How does a binder grip a patch of β-strands lined mostly with valine, leucine and isoleucine? Such side chains offer only shape and hydrophobic surface, so hydrogen bonds must go to scattered polar residues or exposed backbone. That is the problem at this site on the bacterial large ribosomal subunit protein bL21.

The target sequence is: MATKKKEITTAVAVIELGGKQFIVKEGDKVESEKLAAKEGDTITVKEVLLVNDGVETKVGTPYIEGASVSLKYDREALGEKVEIRKYKAKSRYRRTTGHRQTKSHLTVTGISLK

The starting design is a 78-residue minibinder: PSRPERDGREAIRILREAIRSGSRAPITLVILFIFLIIILRIQAALEPKAARRRLERLVEEAMRLREEAARLERAHNQ

Backbone model:
Amino acid sequence: MATKKKEITTAVAVIELGGKQFIVKEGDKVESEKLAAKEGDTITVKEVLLVNDGVETKVGTPYIEGASVSLKYDREALGEKVEIRKYKAKSRYRRTTGHRQTKSHLTVTGISLK
Amino acid sequence: PSRPERDGREAIRILREAIRSGSRAPITLVILFIFLIIILRIQAALEPKAARRRLERLVEEAMRLREEAARLERAHNQ
């Protein structure tokens, strides 16, 4: 019977997504600028700047070849509003005339280092 | 030769060059150094005394470079 050998070490990485840097490990939630993806999609980020998998530490020049981070697109939601102006009464949405930025909410599903 | 020491020296070399060349945004470098320092401290705690001191010296060097990157980041914003 196969004994499950759980490695206590958790891989961690620094990635670039939507022009910003995120420190991630499996299970982390990420809020990024809106991505062109659908709920339920798996997104693979190859822009990995640094990774430690419990054995090795690698830093990219500028990105680590063969490294990737998988994320699941959980949902699209409105982010924190950037206040602009309020000179117009709008109807049913109760939205101001300013810009509400749509954000992508993702969950890290895995970190791969070939 | 200790693998954590080799990996740490190489990481510091790469990031120091990025500071000198301006090839990465200063905020990115600060983040990378913070994370590298955490990794090195964990690795140092796991090594016997002979190797631990060498890793602690790498932590000190990474801390100095993080401070340099932080100064660049503040200057960029001012």
């Amino acid at each position: 019977m196969a004994t499950k050998k759980k490695e206590i070490t958790t891989a961690v990485a620094v990635i670039e997504l939507g022009g910003k840097q995120f420190i991630v490990k499996e299970g982390d939630k990420v809020e990024s600028e809106k991505l062109a993806a659908k709920e339920g999609d798996t997104i693979t980020v190859k822009e990995v700047l640094l990774v430690n998998d419990g054995v090795e530490t690698k830093v990219g020049t500028p990105y680590i070849e063969g490294a990737s981070v998988s994320l699941k697109y959980d949902r699209e939601a409105l982010g924190e509003k950037v206040e602009i102006r309020k000179y117009k009464a709008k109807s049913r949405y109760r939205r101001t005339t300013g810009h509400r930025q749509t954000k992508s909410h993702l969950t890290v599903t895995g970190i791969s280092l070939k | 030769p200790s693998r954590p020491e080799r990996d740490g020296r190489e990481a510091i070399r790469i990031l120091r060059e990025a500071i000198r060349s301006g090839s990465r945004a200063p905020i990115t470098l600060v983040i990378l150094f913070i994370f590298l320092i955490i990794i090195l401290r964990i690795q140092a705690a796991l090594e016997p005394k002979a190797a631990r001191r060498r890793l602690e010296r790498l932590v000190e060097e990474a801390m100095r470079l993080r401070e340099e990157a932080a100064r660049l980041e503040r200057a960029h914003n001012q």

The binder's first helix runs along target Val55, Thr57, Val59 and Thr61, and Arg24 in the following loop reaches the backbone of target Gly60 and Pro62. Its second helix covers the strands around target Val12, Val14, Ile23, Leu49 and Leu50. Each variant is compared with the parent sequence, meaning the best design so far. All structures and effects described here are computed predictions, unconfirmed by experiment.

The first variant is T28D, and predicted affinity falls sharply. In the parent sequence, binder Thr28 on the second helix rests against target Gln21 and hydrogen bonds to it. With aspartate, the binder cannot be placed reliably, so there are no new contacts to read. A charge that is costly to desolvate may suit this spot poorly. Thr28 stays.

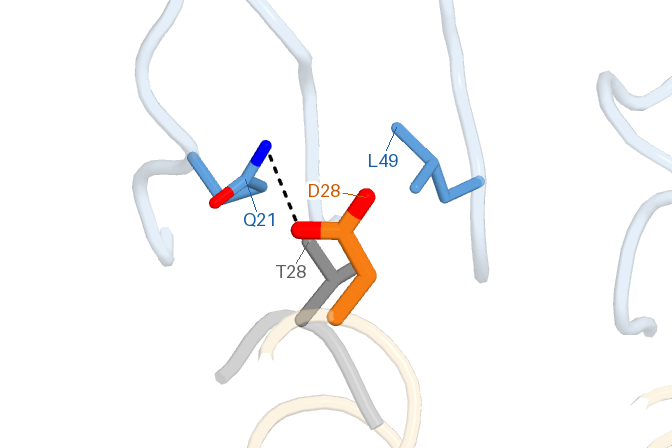
T28D beside target Gln21 and Leu49, with the old side chain in gray, the new one in orange and target residues in blue. Here and below, any dashes link polar atoms that lie close in one sampled model; the text counts only contacts that most of the models share.

I42Q scores above the parent sequence and is carried forward. Neither isoleucine nor glutamine at this second-helix position holds a consistent contact with the target in this comparison. An amide may suit an exposed site better than a hydrocarbon, but the contacts do not explain the gain.

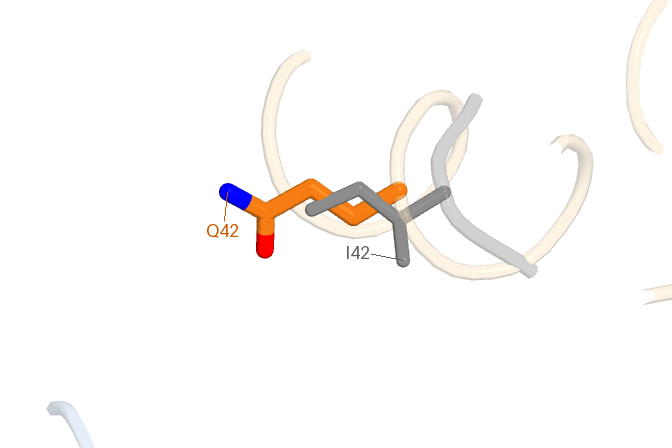
I42Q, with no target residue near enough to be drawn.

With R3K, predicted affinity falls. Binder Arg3, on the first helix, lies against target Val55 and Glu56 and forms a salt bridge with the latter. Lysine keeps the positive charge and the packing but lacks the bridge. That is the visible difference, though it need not be the cause, and arginine is retained.

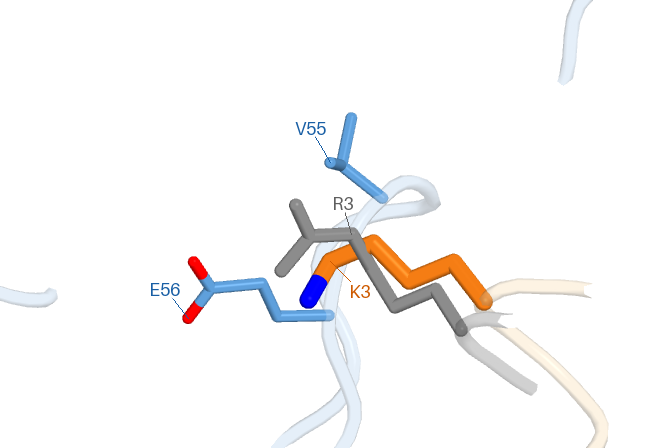
R3K with target Val55 and Glu56.

Next comes I34D, for which predicted affinity rises. Binder position 34, on the second helix, has no persistent partner on the target before or after the replacement. Any benefit is presumably indirect, perhaps from sharpening the distinction between the helix's polar and hydrophobic faces. Asp34 joins the parent sequence.

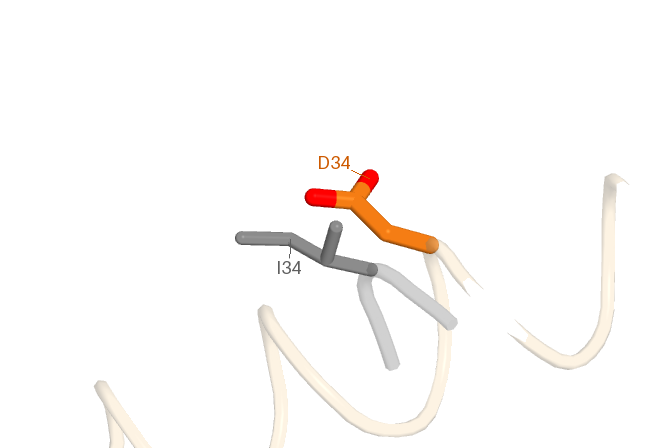
I34D, where no target residue lies within drawing range.

The pair I14R and I38E scores below the parent sequence and is dropped. Binder Ile14 sits against target Val59 and Thr61; arginine keeps the Thr61 contact but exchanges the packing on Val59 for a hydrogen bond to its backbone. Binder position 38 makes no stable contact as either residue. Losing nonpolar cover over Val59 could be the cost, but so could the new charge at 38.

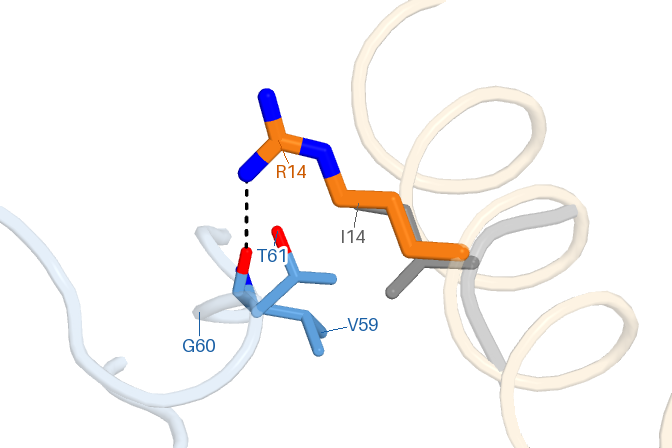
I14R with target Val59, Gly60 and Thr61.

When D7A and A11P are made together, predicted affinity falls steeply. Binder Asp7 loses its hydrogen bond to the backbone of target Thr57, and the alanine only grazes that region. Pro11 touches target Thr57 as well as the Val59 that Ala11 met. The whole binder shifts: Ile14 leaves target Val59 and Thr61, and Arg3 stops packing against Glu56, while binder Phe35 and Ile39 pick up target Gln21 and Leu50, respectively. Either the missing hydrogen bond or proline's disruption of the helix could be responsible, and neither replacement is kept.

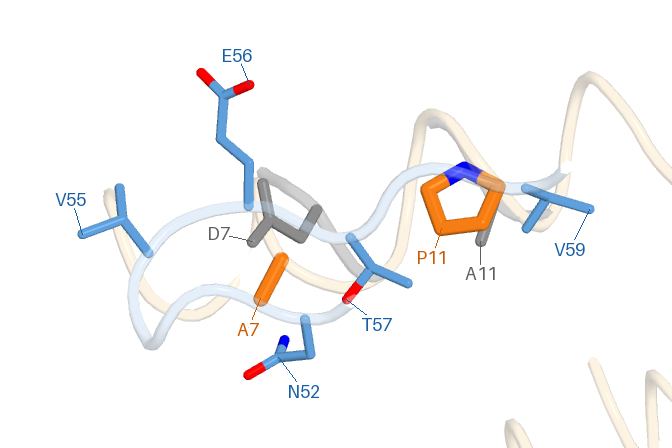
D7A and A11P, with the old binder laid onto the new pose, near target Asn52, Val55, Glu56, Thr57 and Val59.

The variant combining I27R and L46A scores above the parent sequence, so both replacements are carried forward. Neither of these second-helix positions engages the target steadily, before or after. Both shed a large hydrophobic side chain that has no partner across the interface, which may help, but the contacts give no explanation and the credit cannot be divided.

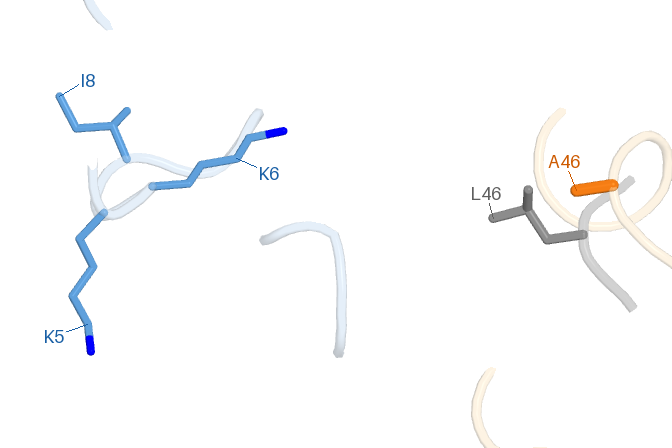
L46A with target Lys5, Lys6 and Ile8.

With F35G, predicted affinity rises. Binder Phe35 lies in the middle of the hydrophobic patch, against target Val12, Val14, Ile23 and Leu50, whereas glycine hardly reaches the surface. Its neighbours take over: binder Ile31 and Ile38 now meet target Ile23, and Ile39 meets Val12, although binder Ile14 loses Thr61 and Leu32 loses Leu50. The ring may have been propping the helix away from the strands, so that closer seating outweighs glycine's poor helix propensity. Gly35 enters the parent sequence.

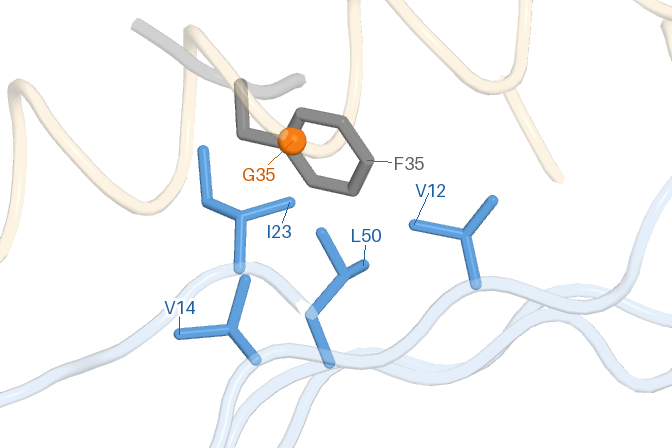
F35G among target Val12, Val14, Ile23 and Leu50.

R3Y leaves predicted affinity essentially unchanged. The tyrosine only brushes target Val55, giving up the arginine's packing and its salt bridge to target Glu56. Those contacts appear to be dispensable in this parent sequence, but with nothing gained, Arg3 stays.

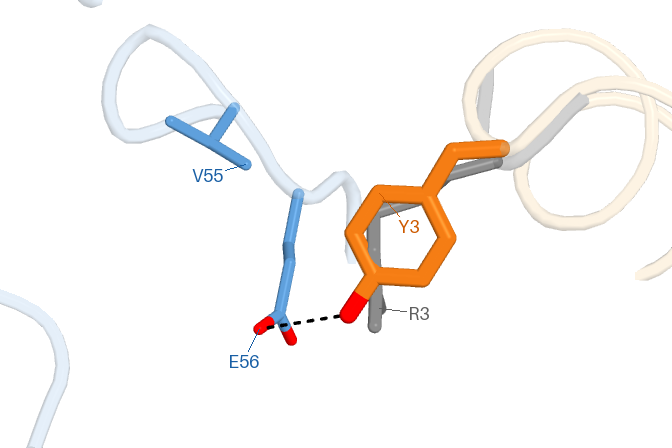
R3Y next to target Val55 and Glu56.

A46W scores level with the parent sequence and is not adopted. Binder Ala46 just skims target Thr9, while tryptophan reaches target Lys5 and Lys6, and binder Arg24 gains a hydrogen bond to the backbone of target Pro62. An indole can lie favorably along lysine side chains, but such flexible, peripheral partners probably offer little.

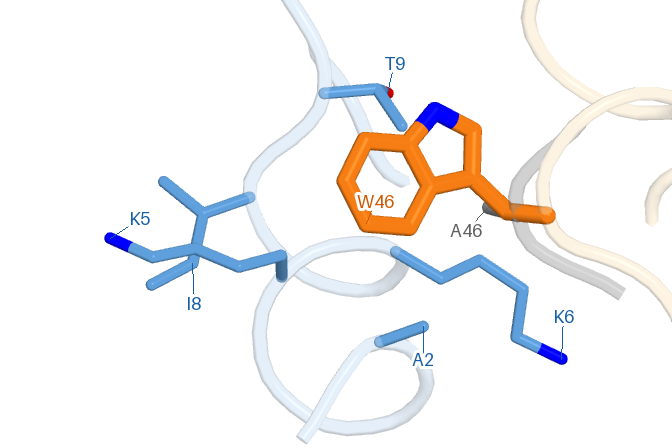
A46W with target Ala2, Lys5, Lys6, Ile8 and Thr9.

Combining D7E with I38L makes no appreciable difference to predicted affinity. Binder Glu7 preserves the hydrogen bond to the backbone of target Thr57, but also comes against the like-charged target Glu56. Leu38 meets target Val12 where Ile38 met Ile23. Elsewhere, binder Arg24 gains the Pro62 backbone bond and Arg3 loses Val55. The two conservative replacements may each be tolerated, or their effects may cancel; the parent sequence stands.

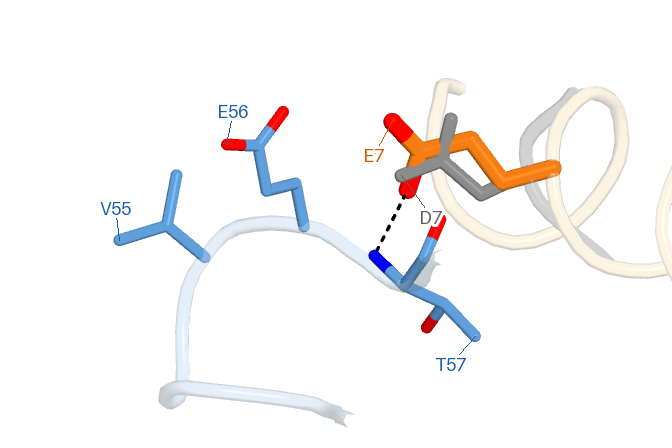
D7E alongside target Val55, Glu56 and Thr57.

For R3N, predicted affinity holds about steady, and the replacement is set aside. Asparagine keeps none of the arginine's contacts with target Val55 and Glu56. Together with the tyrosine result, this argues that the salt bridge is not required, and it leaves the fall with lysine, seen in an earlier parent sequence, unexplained.

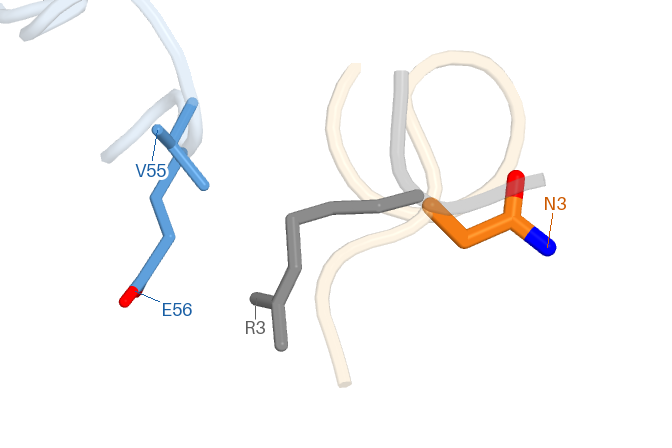
R3N near target Val55 and Glu56.

L36S scores about the same as the parent sequence. Binder Leu36 has only glancing contact with target Leu50 and Thr57; serine still grazes Leu50, and binder Ile31 adds a contact with target Val14. Position 36 seems to lie at the margin of the interface, where a small polar residue serves equally well. Leucine remains.

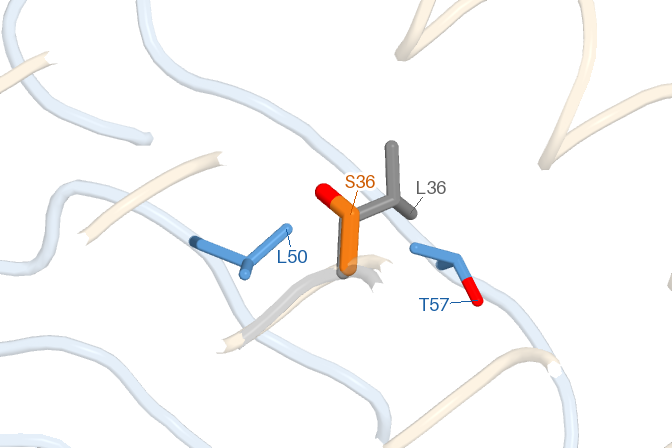
L36S with target Leu50 and Thr57.

With L32F and A45P together, predicted affinity falls. Binder Leu32 fits against target Val14 and Leu49. Phenylalanine keeps Leu49 but trades Val14 for Leu50 and Val59, and binder Leu15 loses its own hold on Val59. Position 45 has no regular target contact either way. The ring may crowd out Leu15, or proline may distort the second helix; this variant cannot separate the two, and both are discarded.

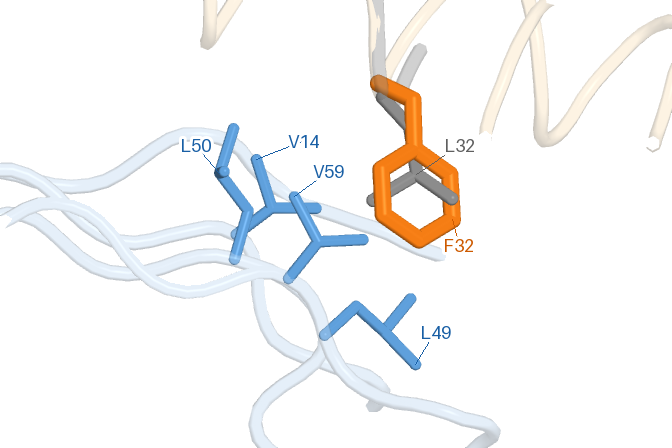
L32F among target Val14, Leu49, Leu50 and Val59.

G35W scores below the parent sequence. The tryptophan presses on target Val14 and Ile23, which glycine scarcely touched, and the changes that accompanied F35G reverse. Binder Ile31 and Ile38 lose target Ile23 and Ile39 loses Val12, while binder Ile14 and Leu32 recover Thr61 and Leu50. Two aromatic residues now show the same pattern, supporting the inference that bulk here keeps the neighbouring isoleucines off the strands. Gly35 is retained.

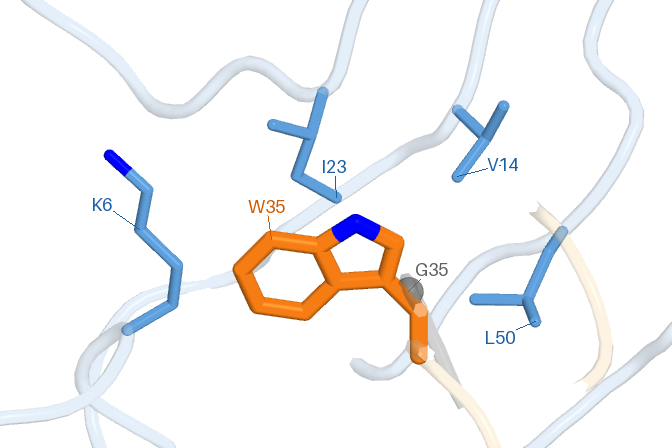
G35W with target Lys6, Val14, Ile23 and Leu50.

The pairing of I31T and Q42M leaves predicted affinity about where it was, and neither is kept. Binder Thr31, β-branched like isoleucine, maintains the contacts with target Gln21 and Ile23. Binder Gln42, which in this parent sequence hydrogen bonds to the backbone of target Thr10, gives way to a methionine lying against Thr10 and Val12. Packing may compensate for the lost bond, though neither replacement is tested alone.

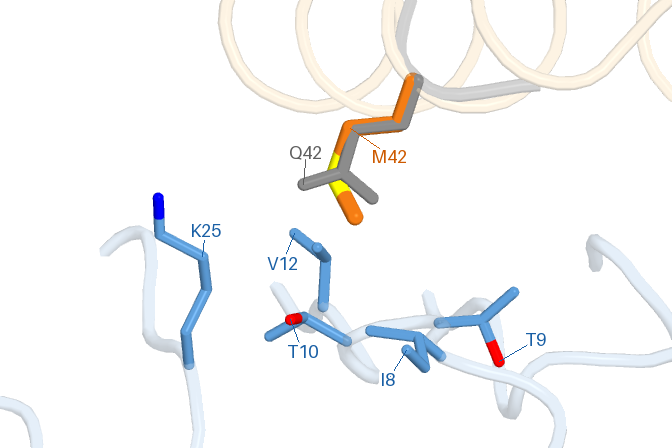
Q42M with target Ile8, Thr9, Thr10, Val12 and Lys25.

The best design overall carries I27R, I34D, F35G, Q42 from I42Q, and L46A. It scores far above the starting design, and its interface is predicted with confidence.

Its sequence is: PSRPERDGREAIRILREAIRSGSRAPRTLVILFDGLIIILRQQAAAEPKAARRRLERLVEEAMRLREEAARLERAHNQ

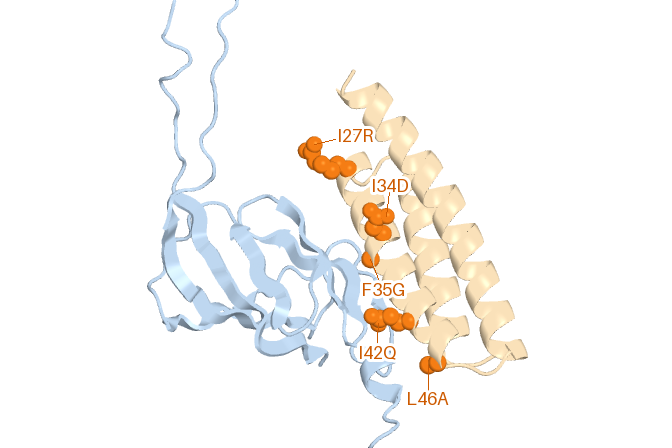
The whole final complex, with the target in pale blue, the binder in pale orange and the side chains that differ from the start as orange spheres.

The predictions favor a helix that lies close against the target's strands and covers them with medium-sized aliphatic side chains. Binder Ile31 meets target Gln21 and Ile23, Leu32 meets Val14 and Leu49, Ile38 meets Ile23, and Ile39 spans Val12, Leu50, Asn52 and Thr57. Amid them, position 35 does better as glycine than as either aromatic residue tried. On the binder's first helix, Ile14 and Leu15 supply nonpolar cover for target Val59.

Around this core, the favored polar contacts go mainly to target backbone: binder Asp7 to Thr57, Arg24 to Gly60 and Gln42 to Thr10. Binder positions 3, 36 and 46 tolerate quite different side chains, and hydrophobic residues without a target partner, as at 34 and originally 42, score better when made polar. The predictions argue against bulk at 35, lysine at 3 and aspartate at 28, even though Thr28 is not among the final design's steady contacts. They also disfavor helical prolines, alanine at 7, phenylalanine at 32 and charges at 14 and 38, with less certainty because each was tried only as part of a pair.